# Nanobody recognition of an Asp23/Gls24 family protein

The target was an Asp23/Gls24 family envelope stress response protein from Herpetosiphonaceae.

Target sequence: MPQQQSIVRSVRSNRHTTTIDIGVIGQIVQSVSGSIEGIYETQLESAELVAEGRAENEPKSNEEPQTRFDERASIVLHLKLIPFINEALPPIVNALRKRVIESIQQYTELNVHAVHIHIAGLWYR

Starting nanobody, numbered sequentially along the chain: QVQLVESGGGLVQAGGSLRLSCAASGLNLIFVTGGWFRQAPGKEREFVAAIRPDGSTEYADSVKGRFTISRDNSKNTQYLQMNSLKPEDTAVYYCAATFNQRYVGEEYFKYWGQGTQVTVSS

This is the structural model for those sequences.
């Protein structure tokens, strides 16, 4: 059965590529979330690759194309968060964002450009 | 689809050993707390052992020193080494997993295997 896969790619030097299944990104997010007090559930809603490079704006006279871009792709994450009720939300949101960024960068070498967190509900205990 | 498939159960004499295996698919065990639970006939299912993503482990008092949980990340498989088995260890053993890293109670585990029978004869 075909899975709904978005493959996230890390851009490396010249000939080599690394690709990452979005399911792996989602599992990292869920693992990080599971370490944070006050969260009932976090899901990865989406992940997108974005370019963060700064292309040289003036081509060298003898270089045919200005082909040098940033060496590393960036990713934008959209998370759905359901905390437990009666929790202070700002510390939870800040911890989730920080730790997700750290873990994604540790496991994948991707730069995380942004983490957007949608609080989708509250869980009563 | 997440699947956890236990193997290695069977009949063993008291004092003997068994190693249970749990192969996972659709889920990377490195990201979850892996667990083993057991249920004897007529009893409630009880916690046996857990291994967290950071490798830390937790055991029920009744099995400490006799059972060892471990994980082989290259095979996406977790194990329960059971030594010095007693008739009271007779139960169906269930592999389980959760993204929760704080608690090991049964209610926190979302993924479950079908179970494998372990019978310890005197």

All structures and binding outcomes here were computed predictions, untested by experiment.

## CDR1 and CDR3 along the target helix

The first mutant carried N28L in CDR1, where the asparagine had made side-chain and backbone hydrogen bonds to target Q27. As a variant of the starting design, it was predicted to be a stronger binder and became the best design so far. The leucine kept the backbone bond and packed against target V24, a nonpolar contact that probably outweighed the lost polar one.

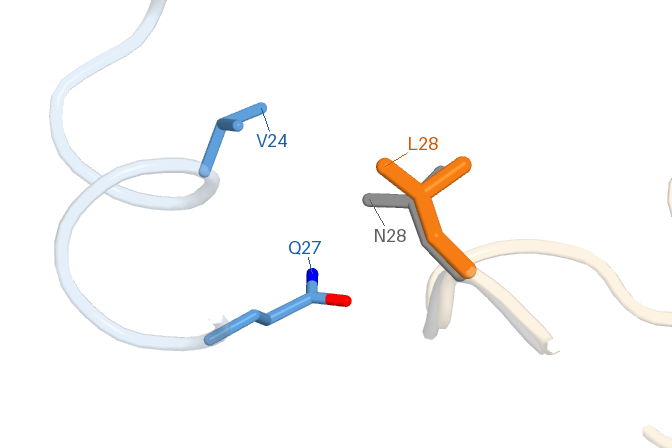
N28L, with the old side chain in gray, the new one in orange, and target V24 and Q27 in blue. These views use one predicted model apiece and draw its polar contacts as dashes; the discussion ignores those that don't recur across predictions.

Q101V replaced a CDR3 glutamine that hydrogen-bonded to the side chain and backbone of target S31, shared a backbone hydrogen bond with G34, and lay against G34 and S35. Under this substitution, predicted affinity fell sharply. The mutant could not be placed reliably on the target, plausibly because valine lacks glutamine's reach and polar amide.

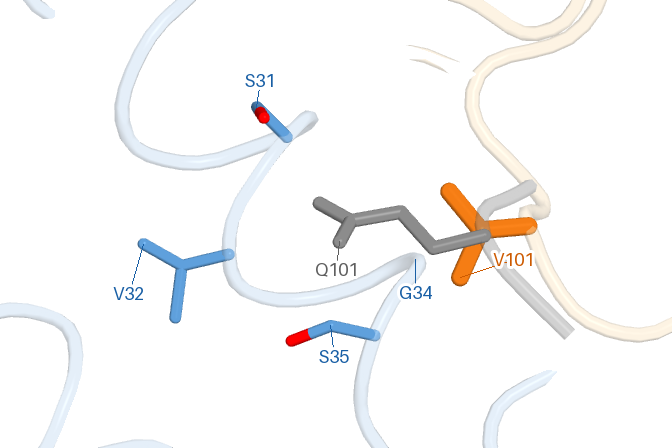
Q101V beside target S31, G34 and S35.

L28P changed the leucine that touched target V24 and bonded through its backbone to Q27. Its modelled effect was to weaken binding greatly. No dependable pose emerged; proline, which has no backbone NH and restricts the chain, may have disrupted that bond or the shape of CDR1.

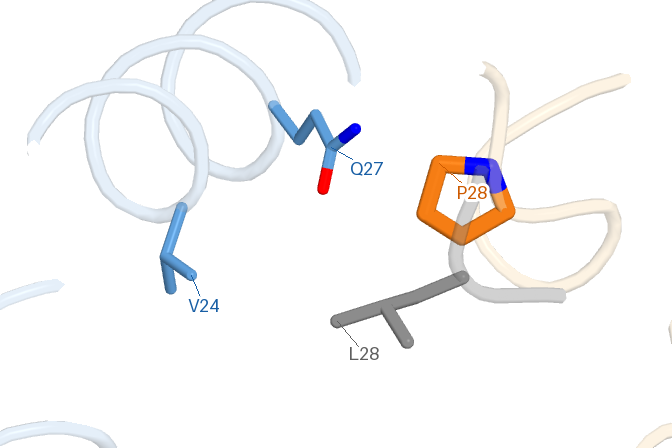
L28P near target V24 and Q27.

F31S replaced a CDR1 phenylalanine that rested against target Q27, I28, S31 and Y107 and made a backbone hydrogen bond to target S31. For predicted binding, it was very harmful. The bound arrangement became uncertain, and serine was probably too small and polar to cover this partly hydrophobic patch.

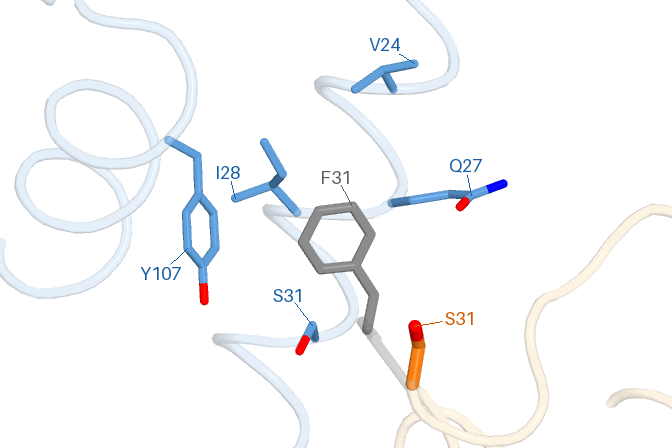
Binder F31S among target Q27, I28, S31 and Y107.

I30V shortened a CDR1 residue that had no consistent contact with the target. The mutant was predicted to be about as effective a binder as the best design so far, and it was not retained. Valine formed no lasting contact either, which suggested that the missing methyl group mattered little.

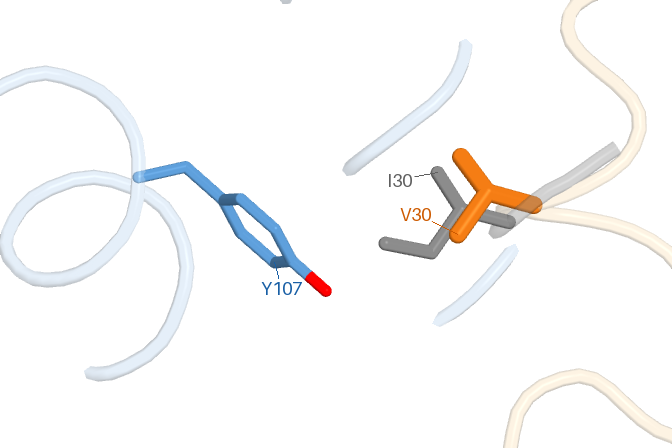
I30V shown with target Y107.

## CDR3 across the helix and adjoining loop

R102G removed an arginine that formed a salt bridge with target E37, packed against I36 and E37, and hydrogen-bonded to the backbone of G34 and I36. With this change, computed affinity moved downward. Glycine held no regular contact, presumably because it had no side chain to reach the target loop.

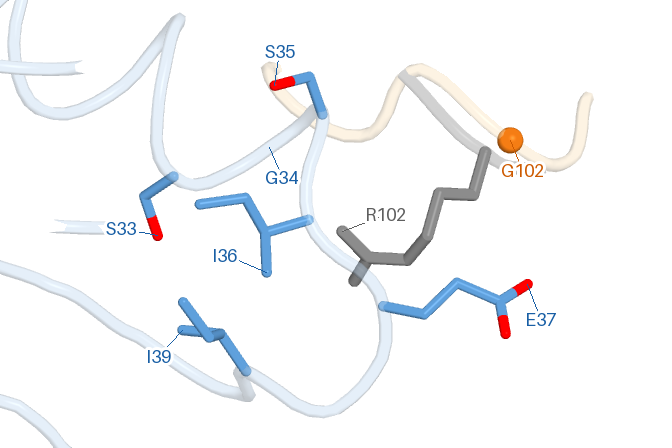
R102G beside target G34, I36 and E37.

R102P replaced the same arginine, with its links to target G34, I36 and E37. The substitution severely weakened predicted binding. The complex had no well-defined geometry, and proline may have distorted CDR3 as well as giving up those contacts.

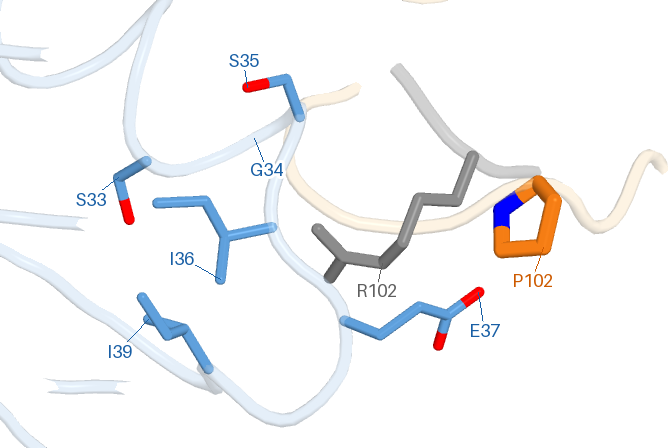
R102P beside target G34, I36 and E37.

F99V altered the CDR3 phenylalanine lying across target Q27, Q30 and S31. For binding to the target, it was predicted to be highly detrimental. No reliable pose was found, perhaps because valine, though hydrophobic, was too short to span this stretch of helix.

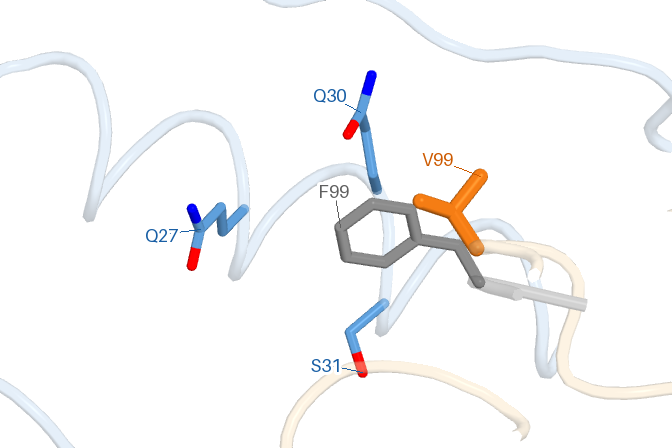
F99V with target Q27, Q30 and S31.

F99N put a polar amide in place of the same ring over target Q27, Q30 and S31. This mutant was modelled as a far weaker binder than the best design so far. Its placement was also uncertain. Together, the two substitutions suggested that these target residues, although polar, served mainly as a packing surface for a broad side chain.

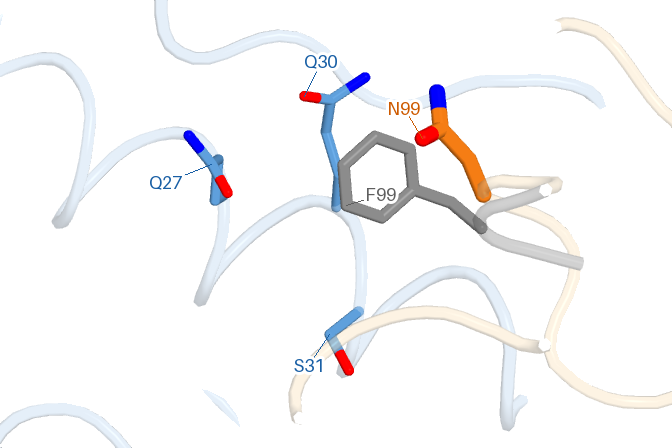
F99N laid onto the earlier design's pose, with target Q27, Q30 and S31.

Q101E put an acid in place of the glutamine that engaged target S31, G34 and S35. Under Q101E, expected affinity dropped steeply, leaving N28L the only substitution carried forward to this point. The mutant had no trustworthy binding mode. Glutamate has nearly glutamine's shape, but its charged side chain cannot donate a hydrogen bond, as the backbone carbonyl of target S31 probably required.

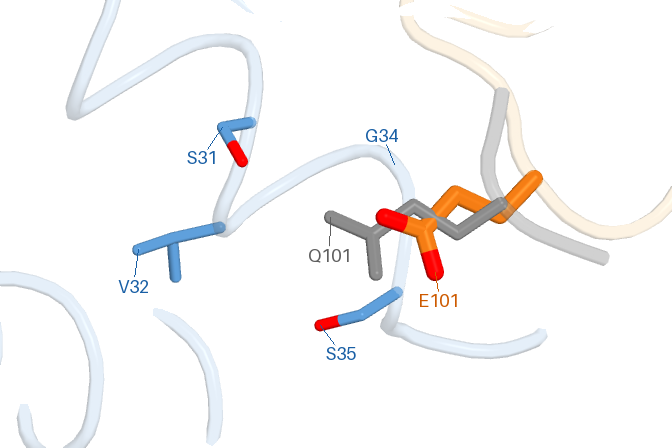
Q101E beside target S31, G34 and S35.

## The surfaces around target Y107 and E37

F31L exchanged the ring that contacted target Q27, I28, S31 and Y107 for an aliphatic side chain. Its predicted effect was to strengthen binding, and the mutant became the best design so far. Leucine preserved that packing and the backbone bond to target S31, while binder G26 gained a backbone hydrogen bond to target Q27. The smaller residue may have let CDR1 settle differently against the helix.

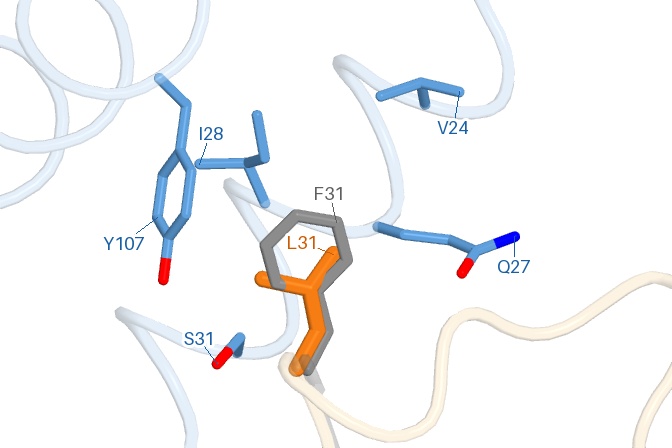
Binder F31L among target Q27, I28, S31 and Y107.

R102L replaced an arginine whose contacts had by then narrowed to packing and a salt bridge with target E37. For computed binding, it was beneficial, and it joined N28L+F31L in the best design so far. Leucine lay against target S35 and E37, and binder Y103 gained a hydrogen bond to E37. A positive charge thus appeared dispensable when the side chain still packed here and a neighbor supplied a polar partner.

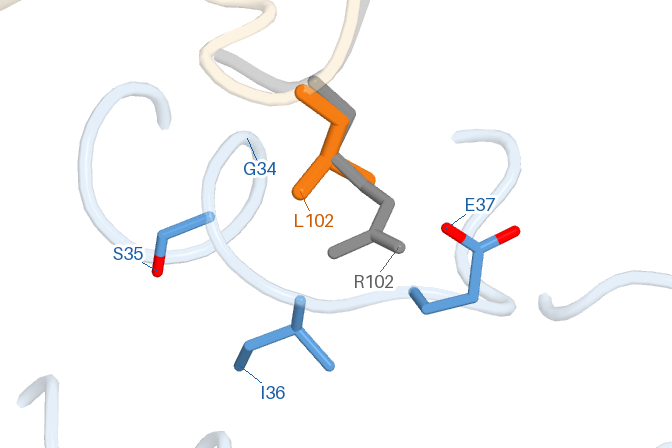
R102L beside target S35, I36 and E37.

L31F restored phenylalanine where leucine had touched target Q27, I28, S31 and Y107. The mutant was predicted to bind about equally well, so leucine stayed. The ring no longer packed against target S31, although the backbone bond persisted, and binder G26 lost its bond to target Q27. The contacts did not explain why leucine's earlier advantage disappeared alongside binder L102.

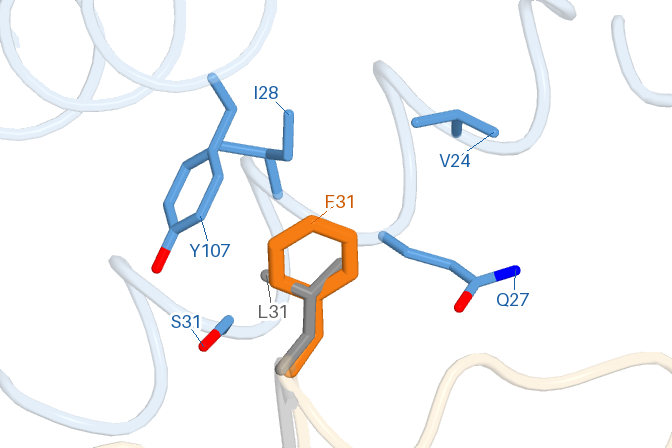
Binder L31F among target Q27, I28, S31 and Y107.

## CDR1 beside target V24 and Q27

L28R introduced a charge at the leucine that met target V24 and made a backbone bond to Q27. Under it, modelled affinity moved far downward. Arginine kept the backbone bond but lost the V24 contact, supporting the inference that nonpolar packing mattered here.

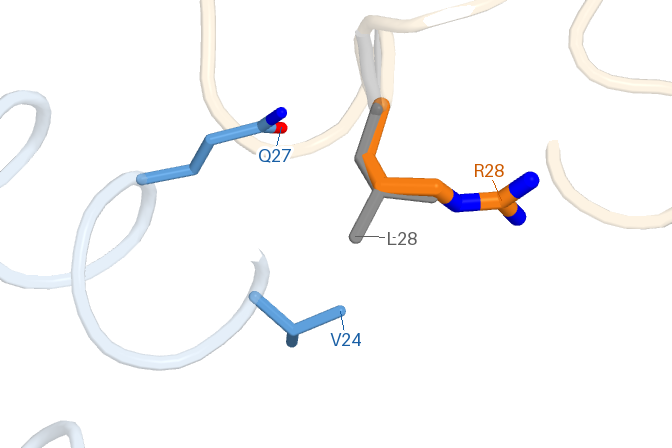
L28R near target V24 and Q27.

L27R changed a binder leucine that only grazed target Q27. The substitution greatly weakened predicted binding. No convincing pose remained, and so slight a contact did not account for the loss. The leucine may instead have helped hold CDR1 in shape.

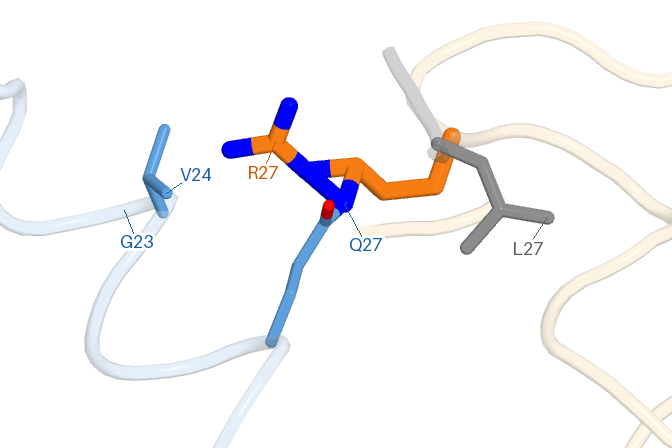
Binder L27R near target G23, V24 and Q27.

## The interface as a whole

The best design overall carried N28L+F31L+R102L. It had a confidently modelled interface and was predicted to bind far better than the starting nanobody.

Final sequence: QVQLVESGGGLVQAGGSLRLSCAASGLLLILVTGGWFRQAPGKEREFVAAIRPDGSTEYADSVKGRFTISRDNSKNTQYLQMNSLKPEDTAVYYCAATFNQLYVGEEYFKYWGQGTQVTVSS

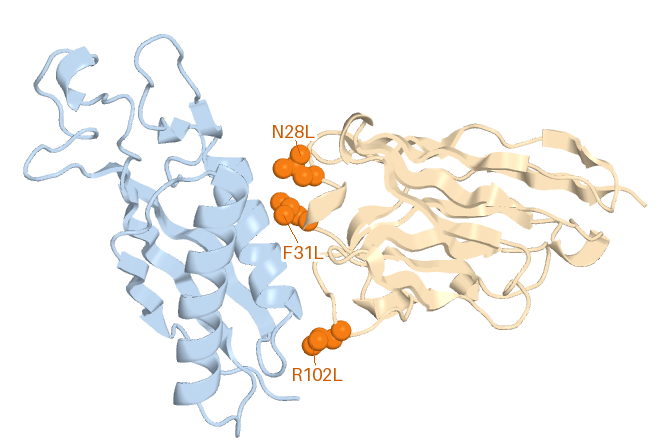
The final complex, with the target in pale blue, the binder in pale orange, and the side chains of N28L+F31L+R102L as orange spheres.

The predictions favored hydrophobic packing along the target helix and loop, around a precise polar anchor. In CDR1, this meant leucine at position 28 against target V24, and leucine or phenylalanine at 31 against target I28 and Y107. In CDR3, it meant the broad ring of F99 over target Q27, Q30 and S31, and the amide of binder Q101 bonded to target S31. Leucine was preferred to arginine at binder position 102, with Y103 providing a hydrogen bond to target E37.

In the binder, the predictions disfavored small side chains at 31, 99 and 102, valine or glutamate at 101, proline at 28 or 102, and arginine in place of the leucines at 27 and 28.